# Swapping side chains on a minibinder for a MarR family regulator

The target is a MarR family transcriptional regulator from Eubacteriales: MNPGKKNSNLLKNTGIHFLEFALGFLSLAKCHYQPSHDMKVNSLPFFALIALDSWADQDYTMSELADKLSITKQQLSHMIKVLEERGLVERIHDTANRRRVYIRICDSGREMMNQMKQEMLSSTLFGLRAYTPEELASMDECLCRLMELMKKFNCETDEPAKNVSV

The starting binder has 67 residues: EFEIFLEFLKNNDVFEEIDKVEKELKKHLKKLKKDEEIDEKKLRKTIKRFLKIFEFFKALPKILFNN

Computed backbone of the complex, before any changes:
């Protein structure tokens, strides 16, 4: 028996299946998570909206938001302008200091976020409802195993073909 | 997660990037199945782009539902 050839065939077949998985994942992402709203989930303004929705327990200035997001005020100002033009956020002037402006998510922005959360959850659960309890248990186990193995793959994407000692 | 997610969005429209990566993955997959020569450097770059998309979708629910 040729262990080197068996290992080489396994490596090739696993590589093919990984690329097929990647294509399947991308197809599902397009099918189930492409936004149904005007604002794309894949944009910087949308990211700012998520942050404002997540931190809505207080009002934040542009400076505070930029610091919290680790971006420049110029980058944030562009994102906020896009959201404001769509009616999703508003600028609030501080009554005690009129030069200080806070950014707040509007009701329409919260509604958009709620719809997107519900669509993501619904799309995921809808796909899973076709499974029996036994199939769900198997799927969950496979996903957990795949995610664990992929941690190793991610670590190696920078340095190919190093010696065994690494 | 937050920094990786943001940096991805600065440079990419996710669904446009998905389309580009799909095209490249299909090319590499076709060559692998035919035992044709693979540009390993280009394949590695394509896989890195896929992994960034994958991490984006892995992070998204955490941000949306966890705050």
């Amino acid at each position: 028996m040729n262990p080197g050839k068996k290992n080489s065939n396994l490596l090739k077949n696993t590589g093919i299946h990984f690329l097929e998985f990647a294509l399947g994942f991308l197809s599902l992402a397009k099918c189930h998570y492409q936004p149904s709203h005007d604002m794309k989930v894949n944009s910087l303004p949308f990211f700012a909206l998520i942050a404002l929705d997540s931190w809505a327990d207080q009002d934040y200035t542009m400076s505070e938001l930029a610091d919290k997001l680790s971006i420049t005020k110029q980058q944030l100002s562009h994102m906020i302008k896009v959201l404001e033009e769509r009616g999703l956020v508003e600028r609030i002037h501080d009554t005690a200091n009129r030069r200080r402006v806070y950014i707040r998510i509007c009701d329409s922005g919260r509604e958009m976020m709620n719809q997107m959360k519900q669509e993501m959850l619904s799309s995921t659960l809808f796909g899973l409802r076709a499974y029996t309890p036994e199939e769900l248990a198997s799927m969950d186990e496979c996903l957990c195993r795949l995610m664990e193995l992929m941690k190793k793959f991610n670590c190696e994407t920078d340095e190919p073909a190093k010696n065994v000692s690494v | 997660e937050f920094e990786i997610f943001l940096e991805f969005l600065k440079n990419n429209d996710v669904f446009e990037e998905i389309d580009k990566v799909e095209k490249e993955l299909k090319k590499h997959l076709k060559k692998l199945k035919k035992d044709e020569e693979i540009d390993e450097k280009k394949l590695r770059k394509t896989i890195k782009r896929f992994l960034k998309i994958f991490e984006f979708f892995k992070a998204l629910p955490k941000i949306l539902f966890n705050n």

The binder's three helices cover a largely hydrophobic site. Helix 1 lies near target F47, and helix 2 follows the target helix running from I16 to K30. Helix 3 shares that stretch and also reaches target I50, K117, M120, M147 and F153.

All structures here are computed, and so is every verdict on whether binding rises, falls or holds steady; none is measured. Swaps are always in the binder. Each mutant is built from and compared with the reference, the best design so far, which is initially the starting binder.

## F15R+I18V

In helix 2, F15 spreads over target K30, Y33, Q34, P35, V41 and N42, while I18 meets target L26 and K30. What do arginine and valine do here?

Result: Predicted binding is about the same, and the reference stays. V18 keeps its partners, but R15 only grazes target Y33. Despite its broad footprint, the ring at position 15 appears dispensable.

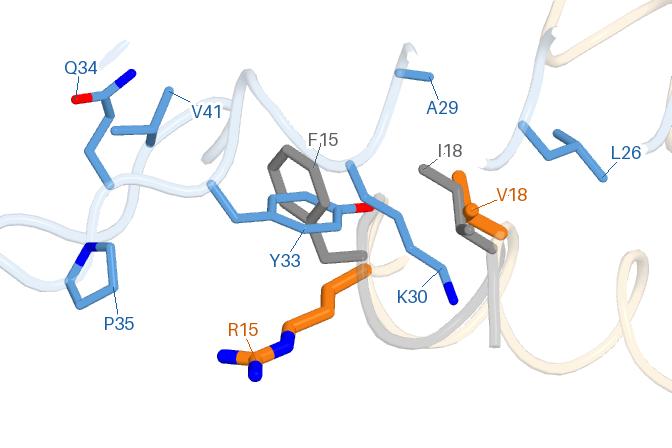
F15R+I18V near target L26, K30 and Y33, with old side chains gray, new ones orange and target residues blue. In every panel, a dashed line is a polar contact in that particular model; the text follows the consensus of the predictions, so the two can differ.

## L6M+L60H

L6 in helix 1 touches target F47 and I71, and L60 in helix 3 touches target V41 and M120. How do methionine and histidine compare with these leucines?

Result: The mutant is predicted to bind worse and is dropped. M6 retains only target F47, H60 finds no lasting partner, and binder F54 and K58 leave target M147. Polar histidine may be a poor match for the greasy patch that leucine covers.

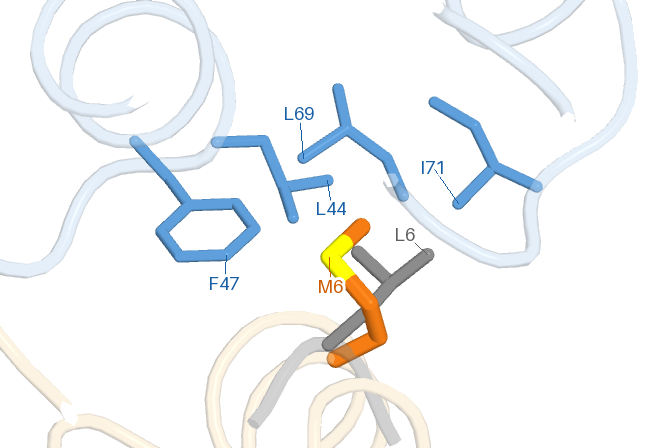
L6M near target F47 and I71, with the old binder laid onto the new pose.

## I47F+F57W+L64V

Along helix 3, I47 meets target L19 and F153, and F57 meets target F25, A29 and Y33. L64 contacts target I50, K117 and M120, with a backbone hydrogen bond to K117. What follows from enlarging the first two and shortening the third?

Result: The predicted effect is negative, so the reference stands. The new residues keep their neighbours, but the hydrogen bond disappears. Binder F47 reaches target F18 while binder F50 loses it, which suggests that the added bulk displaces existing packing.

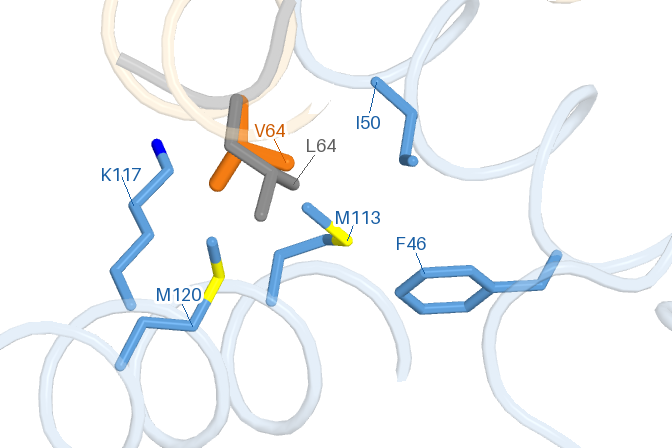
L64V beside target I50, K117 and M120.

## L25A+L29A+I47F

In helix 2, L25 rests on target A22 and L23, and L29 on target I16, L19 and E20. What if both become alanine while I47, beside target L19 and F153, becomes phenylalanine?

Result: This mutant ranks lower and is set aside. A25 keeps only target L23 and A29 only target L19, while binder F47 again adds target F18. The alanines probably leave hydrophobic surface uncovered, though the new ring may share the blame.

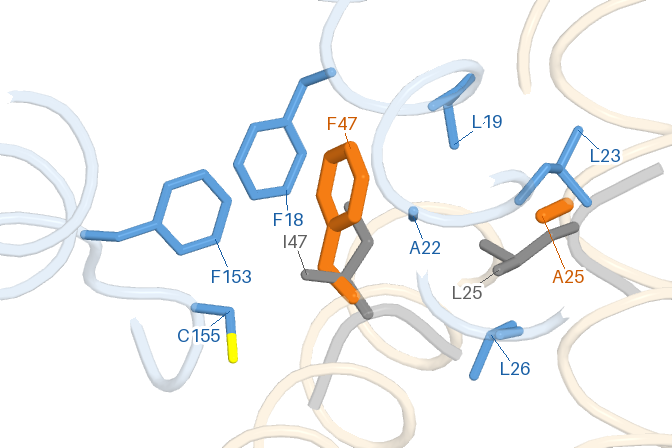
I47F+L25A among target F18, L19, A22, L23 and F153.

## I18M+D35G+F50M

I18 touches target L26 and K30, and the loop residue D35 forms a salt bridge with target K12. F50 in helix 3 nestles among target F18, F21, A22, F25 and L26. How do two methionines and a glycine fare?

Result: Predicted binding is weaker, and the swaps are discarded. M18 adds target A29, but the salt bridge goes and M50 holds only target F18 and A22. A flexible chain likely fills this aromatic pocket less well than a ring.

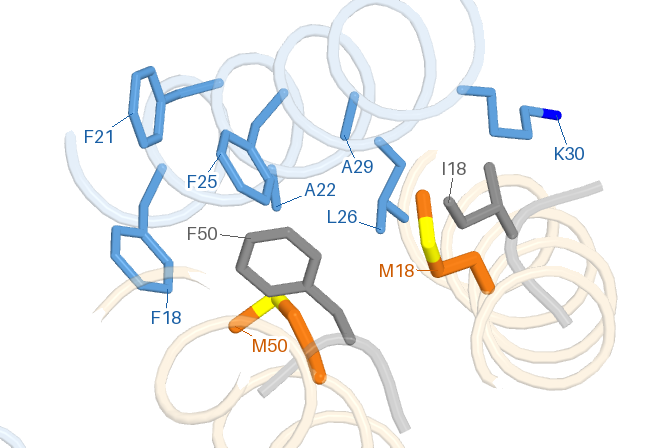
F50M+I18M against target F18, F21, A22, F25 and L26.

## E22N+I53L

E22 in helix 2 lies against target L23 and L26 and pairs with the charge of target K30. I53 in helix 3 also meets target L26. What happens with a neutral amide and a leucine?

Result: The predicted effect is neutral, leaving the reference in place. L53 keeps its contact. N22 stays against both target leucines and trades the salt bridge for a hydrogen bond to target S27, which may compensate.

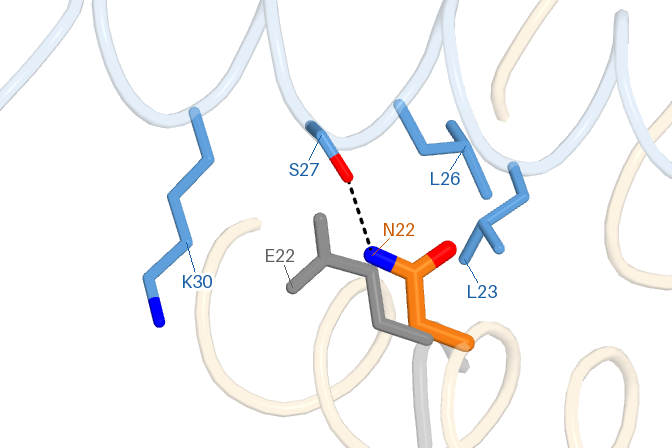
E22N near target L23, L26, S27 and K30.

## L9M+K26E+I63M

L9 in helix 1 contacts target N42, L44 and F47. K26 leans on target L23, and I63 on target I50. What comes of two methionines and a charge reversal?

Result: The mutant ranks about level and is not adopted. M9 adds target S43 and M63 adds target F47, with no evident predicted gain. E26 still meets target L23, presumably through its carbon stem, which either charge can supply.

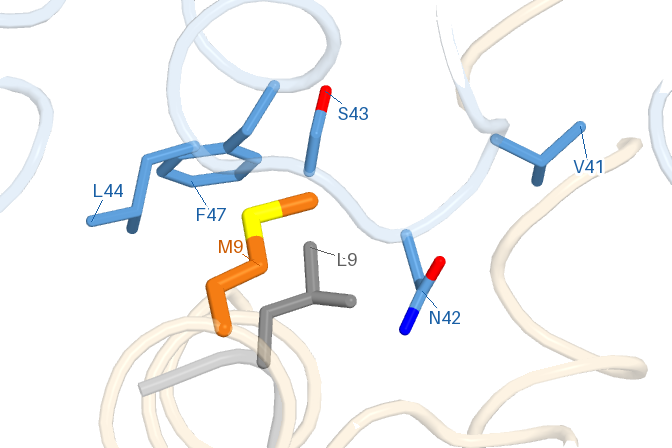
L9M beside target N42, S43, L44 and F47.

## F5L+P61N+I63V

F5 in helix 1 sits against target F47. In helix 3, P61 just brushes target M120 and I63 touches target I50. How does the binder respond to two smaller hydrophobes and an asparagine?

Result: It is predicted to bind better, and this mutant becomes the reference. L5 and V63 keep their partners, N61 has no consistent one, and binder F2 now reaches target I50. Smaller side chains may make room for F2, or removing proline may relax helix 3. No swap can be credited alone.

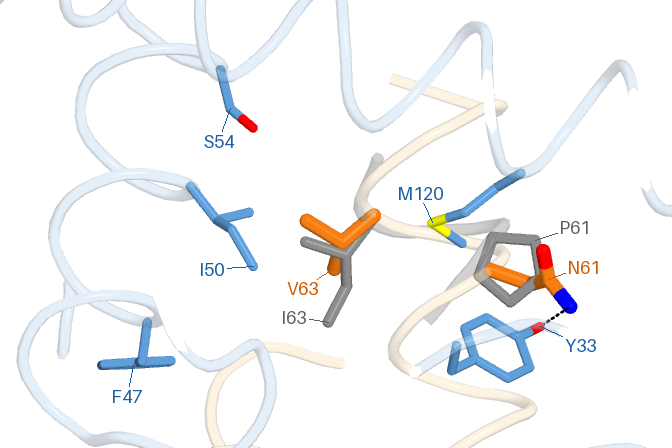
I63V+P61N near target Y33, F47, I50 and M120.

## L32P+F57L+L64E

L32 in helix 2 touches target I16, and F57 meets target F25, A29 and Y33. L64 now lies among target I50, M116, K117 and M120. What do proline, leucine and glutamate bring?

Result: Predicted binding is far weaker, so the reference is retained. Binder P32, L29 and K33 all lose target I16, L57 loses target A29, and E64 keeps only target K117. Proline probably distorts the helix, while glutamate brings charge to a mostly nonpolar pocket.

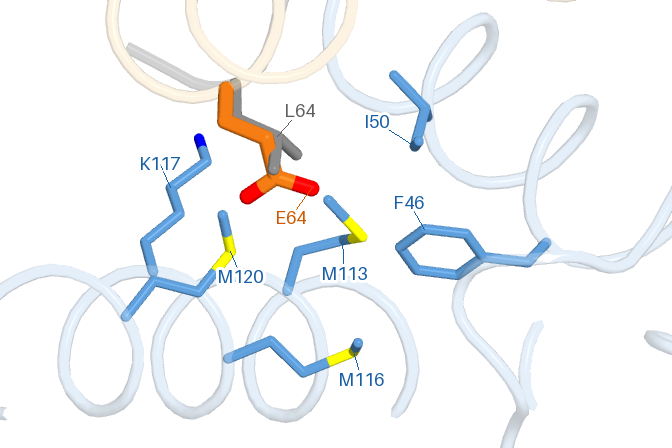
L64E with target I50, M116, K117 and M120.

## L25R+L29E+F50M

L25 covers target A22 and L23, L29 covers target I16, L19 and E20, and F50 fills the pocket by target F18, F21 and F25. What if the leucines become charged and the ring becomes methionine?

Result: The mutant ranks far lower and is rejected. R25 shifts toward target L19 and E20, E29 sits near the like charge of target E20, and M50 misses target F21 and F25. Repulsion and poorer packing plausibly add up.

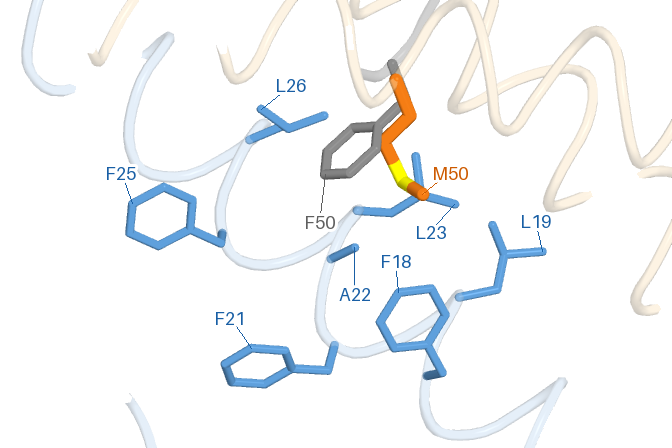
F50M among target F18, F21, A22, F25 and L26.

## L6I+L9N

In helix 1, L6 meets target F47 and I71, and L9 meets target N42, L44 and F47. What is the effect of isoleucine and asparagine?

Result: Predicted binding is stronger, and both swaps enter the reference. I6 touches target F47 and L69, while N9 keeps only target F47. Binder F2 exchanges target W55 for K68, and binder F56 gains target N42 and F47. Helix 1 may be settling into a better fit, though the two swaps cannot be separated.

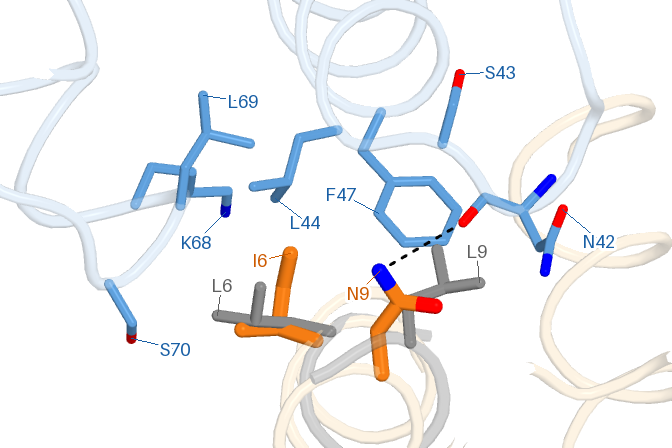
L6I+L9N near target N42, L44, F47 and L69.

## L25I+L32R

L25 rests on target A22 and L23, and L32 on target I16. How do isoleucine and arginine serve in their places?

Result: Predicted binding holds steady, and so does the reference. I25 meets target L19 and L23, and R32 still reaches target I16, probably with its long stem. Binder K33 loses target I16 and its salt bridge to target E20 at no apparent cost.

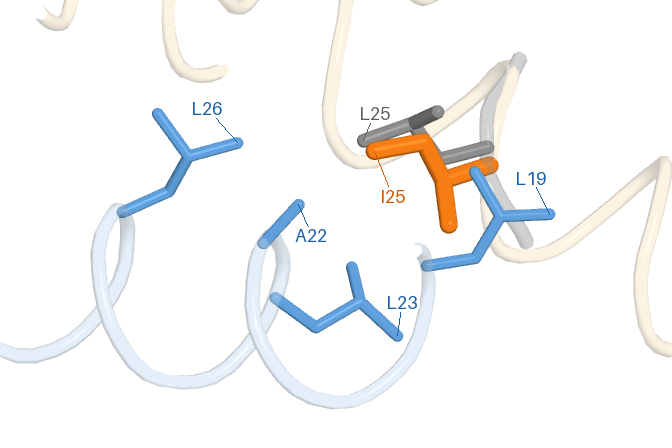
L25I beside target L19, A22 and L23.

## E22Y+K48Y+L64K

E22 touches target L23 and L26 and forms a salt bridge with target K30. K48 in helix 3 meets target C155 and pairs with target E156, and L64 sits among target F46, I50, K117 and M120. What do two tyrosines and a lysine change?

Result: The mutant is predicted to bind far worse and goes no further. Both salt bridges vanish, Y48 loses touch with the target, and K64 only skims target K117. As with glutamate, a charge at position 64 seems to withdraw from the pocket, although the tyrosines may contribute.

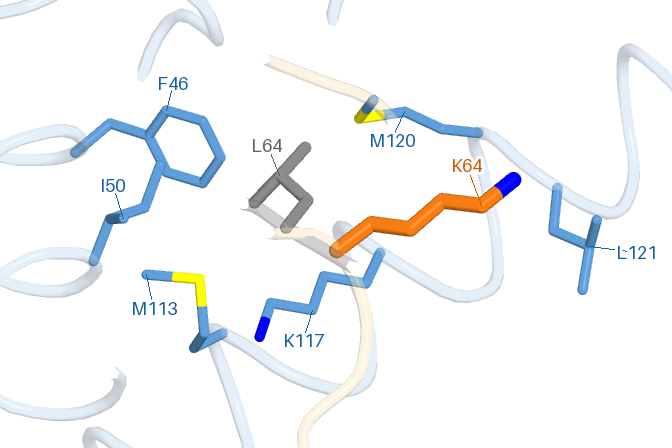
L64K near target F46, I50, K117 and M120.

## N9Q+K33V+L60A

N9 touches target F47, K33 meets target I16 and pairs with target E20, and L60 now lies against target Y33 and V41. What follows from lengthening the first and shortening the others?

Result: The predicted effect is strongly negative, and the reference is unchanged. Q9 adds target L44, but V33 and A60 both disengage. Binder F54 and K58 leave target M147, as they do alongside L60H, hinting that leucine at 60 helps seat helix 3.

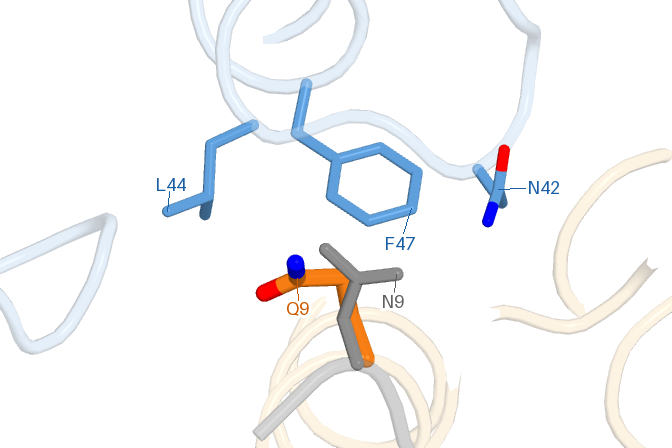
N9Q beside target N42, L44 and F47.

## E3D+K58Q

E3 in helix 1 has no persistent target partner, and K58 in helix 3 lies against target M147. Do aspartate and glutamine make a difference?

Result: The two designs rank about equally, so the reference remains. D3 likewise stays clear of the target, and Q58 makes only glancing contact with target M147. Both positions appear peripheral.

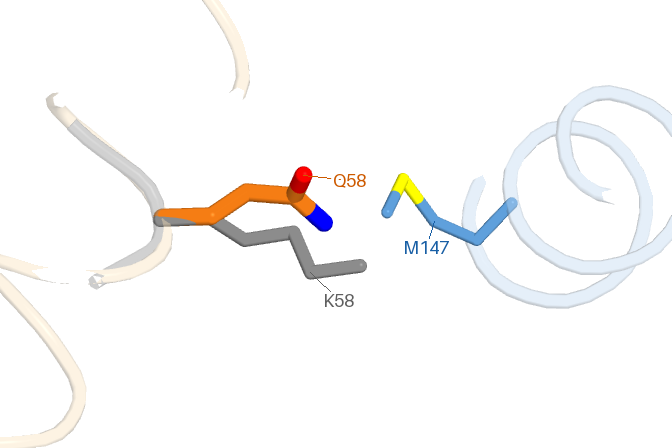
K58Q next to target M147.

## F2L+L51F+L64M

F2 in helix 1 spans target F47, I50, A51, K68 and L69. L51 touches target F153, and L64 occupies the pocket by target I50 and M120. What does exchanging these for other hydrophobes do?

Result: Predicted binding is essentially unchanged, and the swaps are not kept. L2 loses target L69, F51 adds target F18, M150 and N154, and M64 adds target M113 and M116. Methionine seems to suit the pocket, but the contacts do not explain why wider coverage brings no gain.

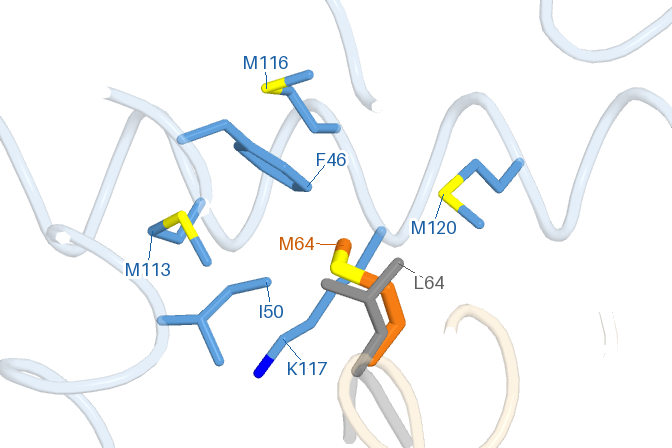
L64M among target I50, M113, M116, K117 and M120.

## I6V+V14F+K33L

I6 meets target F47 and L69, V14 in helix 2 meets target N42, and K33 contacts target I16 and E20. How do valine, phenylalanine and leucine compare?

Result: The mutant ranks lower, and the reference is kept. V6 loses target F47, and L33 retains target I16 without the salt bridge. F14 still touches target N42, but binder D13 and F15 lose it. Valine may be too short, or the new ring may crowd its neighbours.

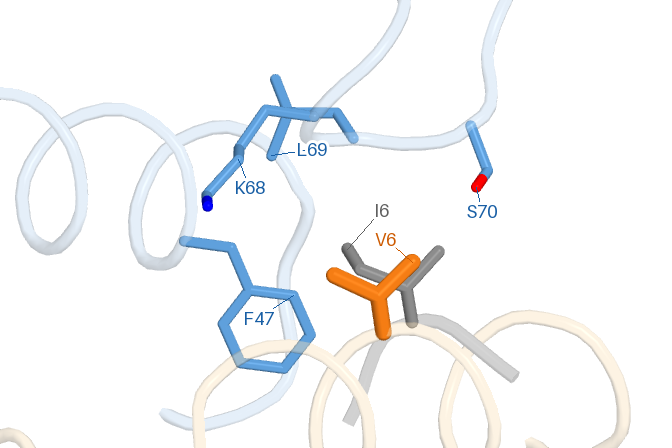
I6V near target F47 and L69.

## The final design

The best design carries F5L+L6I+L9N+P61N+I63V: EFEILIEFNKNNDVFEEIDKVEKELKKHLKKLKKDEEIDEKKLRKTIKRFLKIFEFFKALNKVLFNN

It is predicted to bind far better than the starting binder. Its interface is modelled with confidence and includes a hydrogen bond from binder N61 to target Y33.

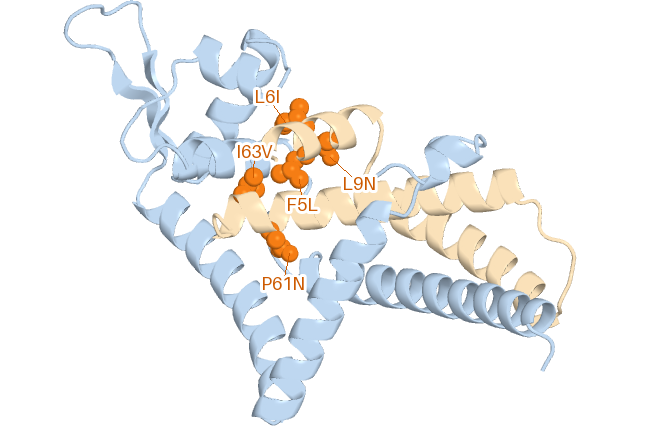
The whole final complex, with the target pale blue, the binder pale orange and side chains that differ from the start as orange spheres.

## What this target wants

Because every mutant combines swaps, preferences at single positions are inferences. The predictions favor a hydrophobic core: phenylalanine at binder position 50 for the pocket by target F21 and F25, leucine at 60 near target Y33 and V41, and leucine or methionine at 64 near target I50 and M120. They also favor leucine or isoleucine at 25 and leucine at 29 along the target helix, with I47 and F57 left as they are.

Around target F47 and I50, the predictions favor binder L5, I6, N9 and V63, together with N61. Binder positions 3, 15, 26 and 58 look tolerant, and the salt bridges from binder E22 and K33 can each be lost without a predicted penalty.

The changes to avoid are those seen in lower-ranking mutants: charge at binder position 64, an acid at 29 facing target E20, proline at 32, methionine at 50, a ring at 47, and small or polar residues at 60. Extra contacts alone do not reliably improve predicted binding.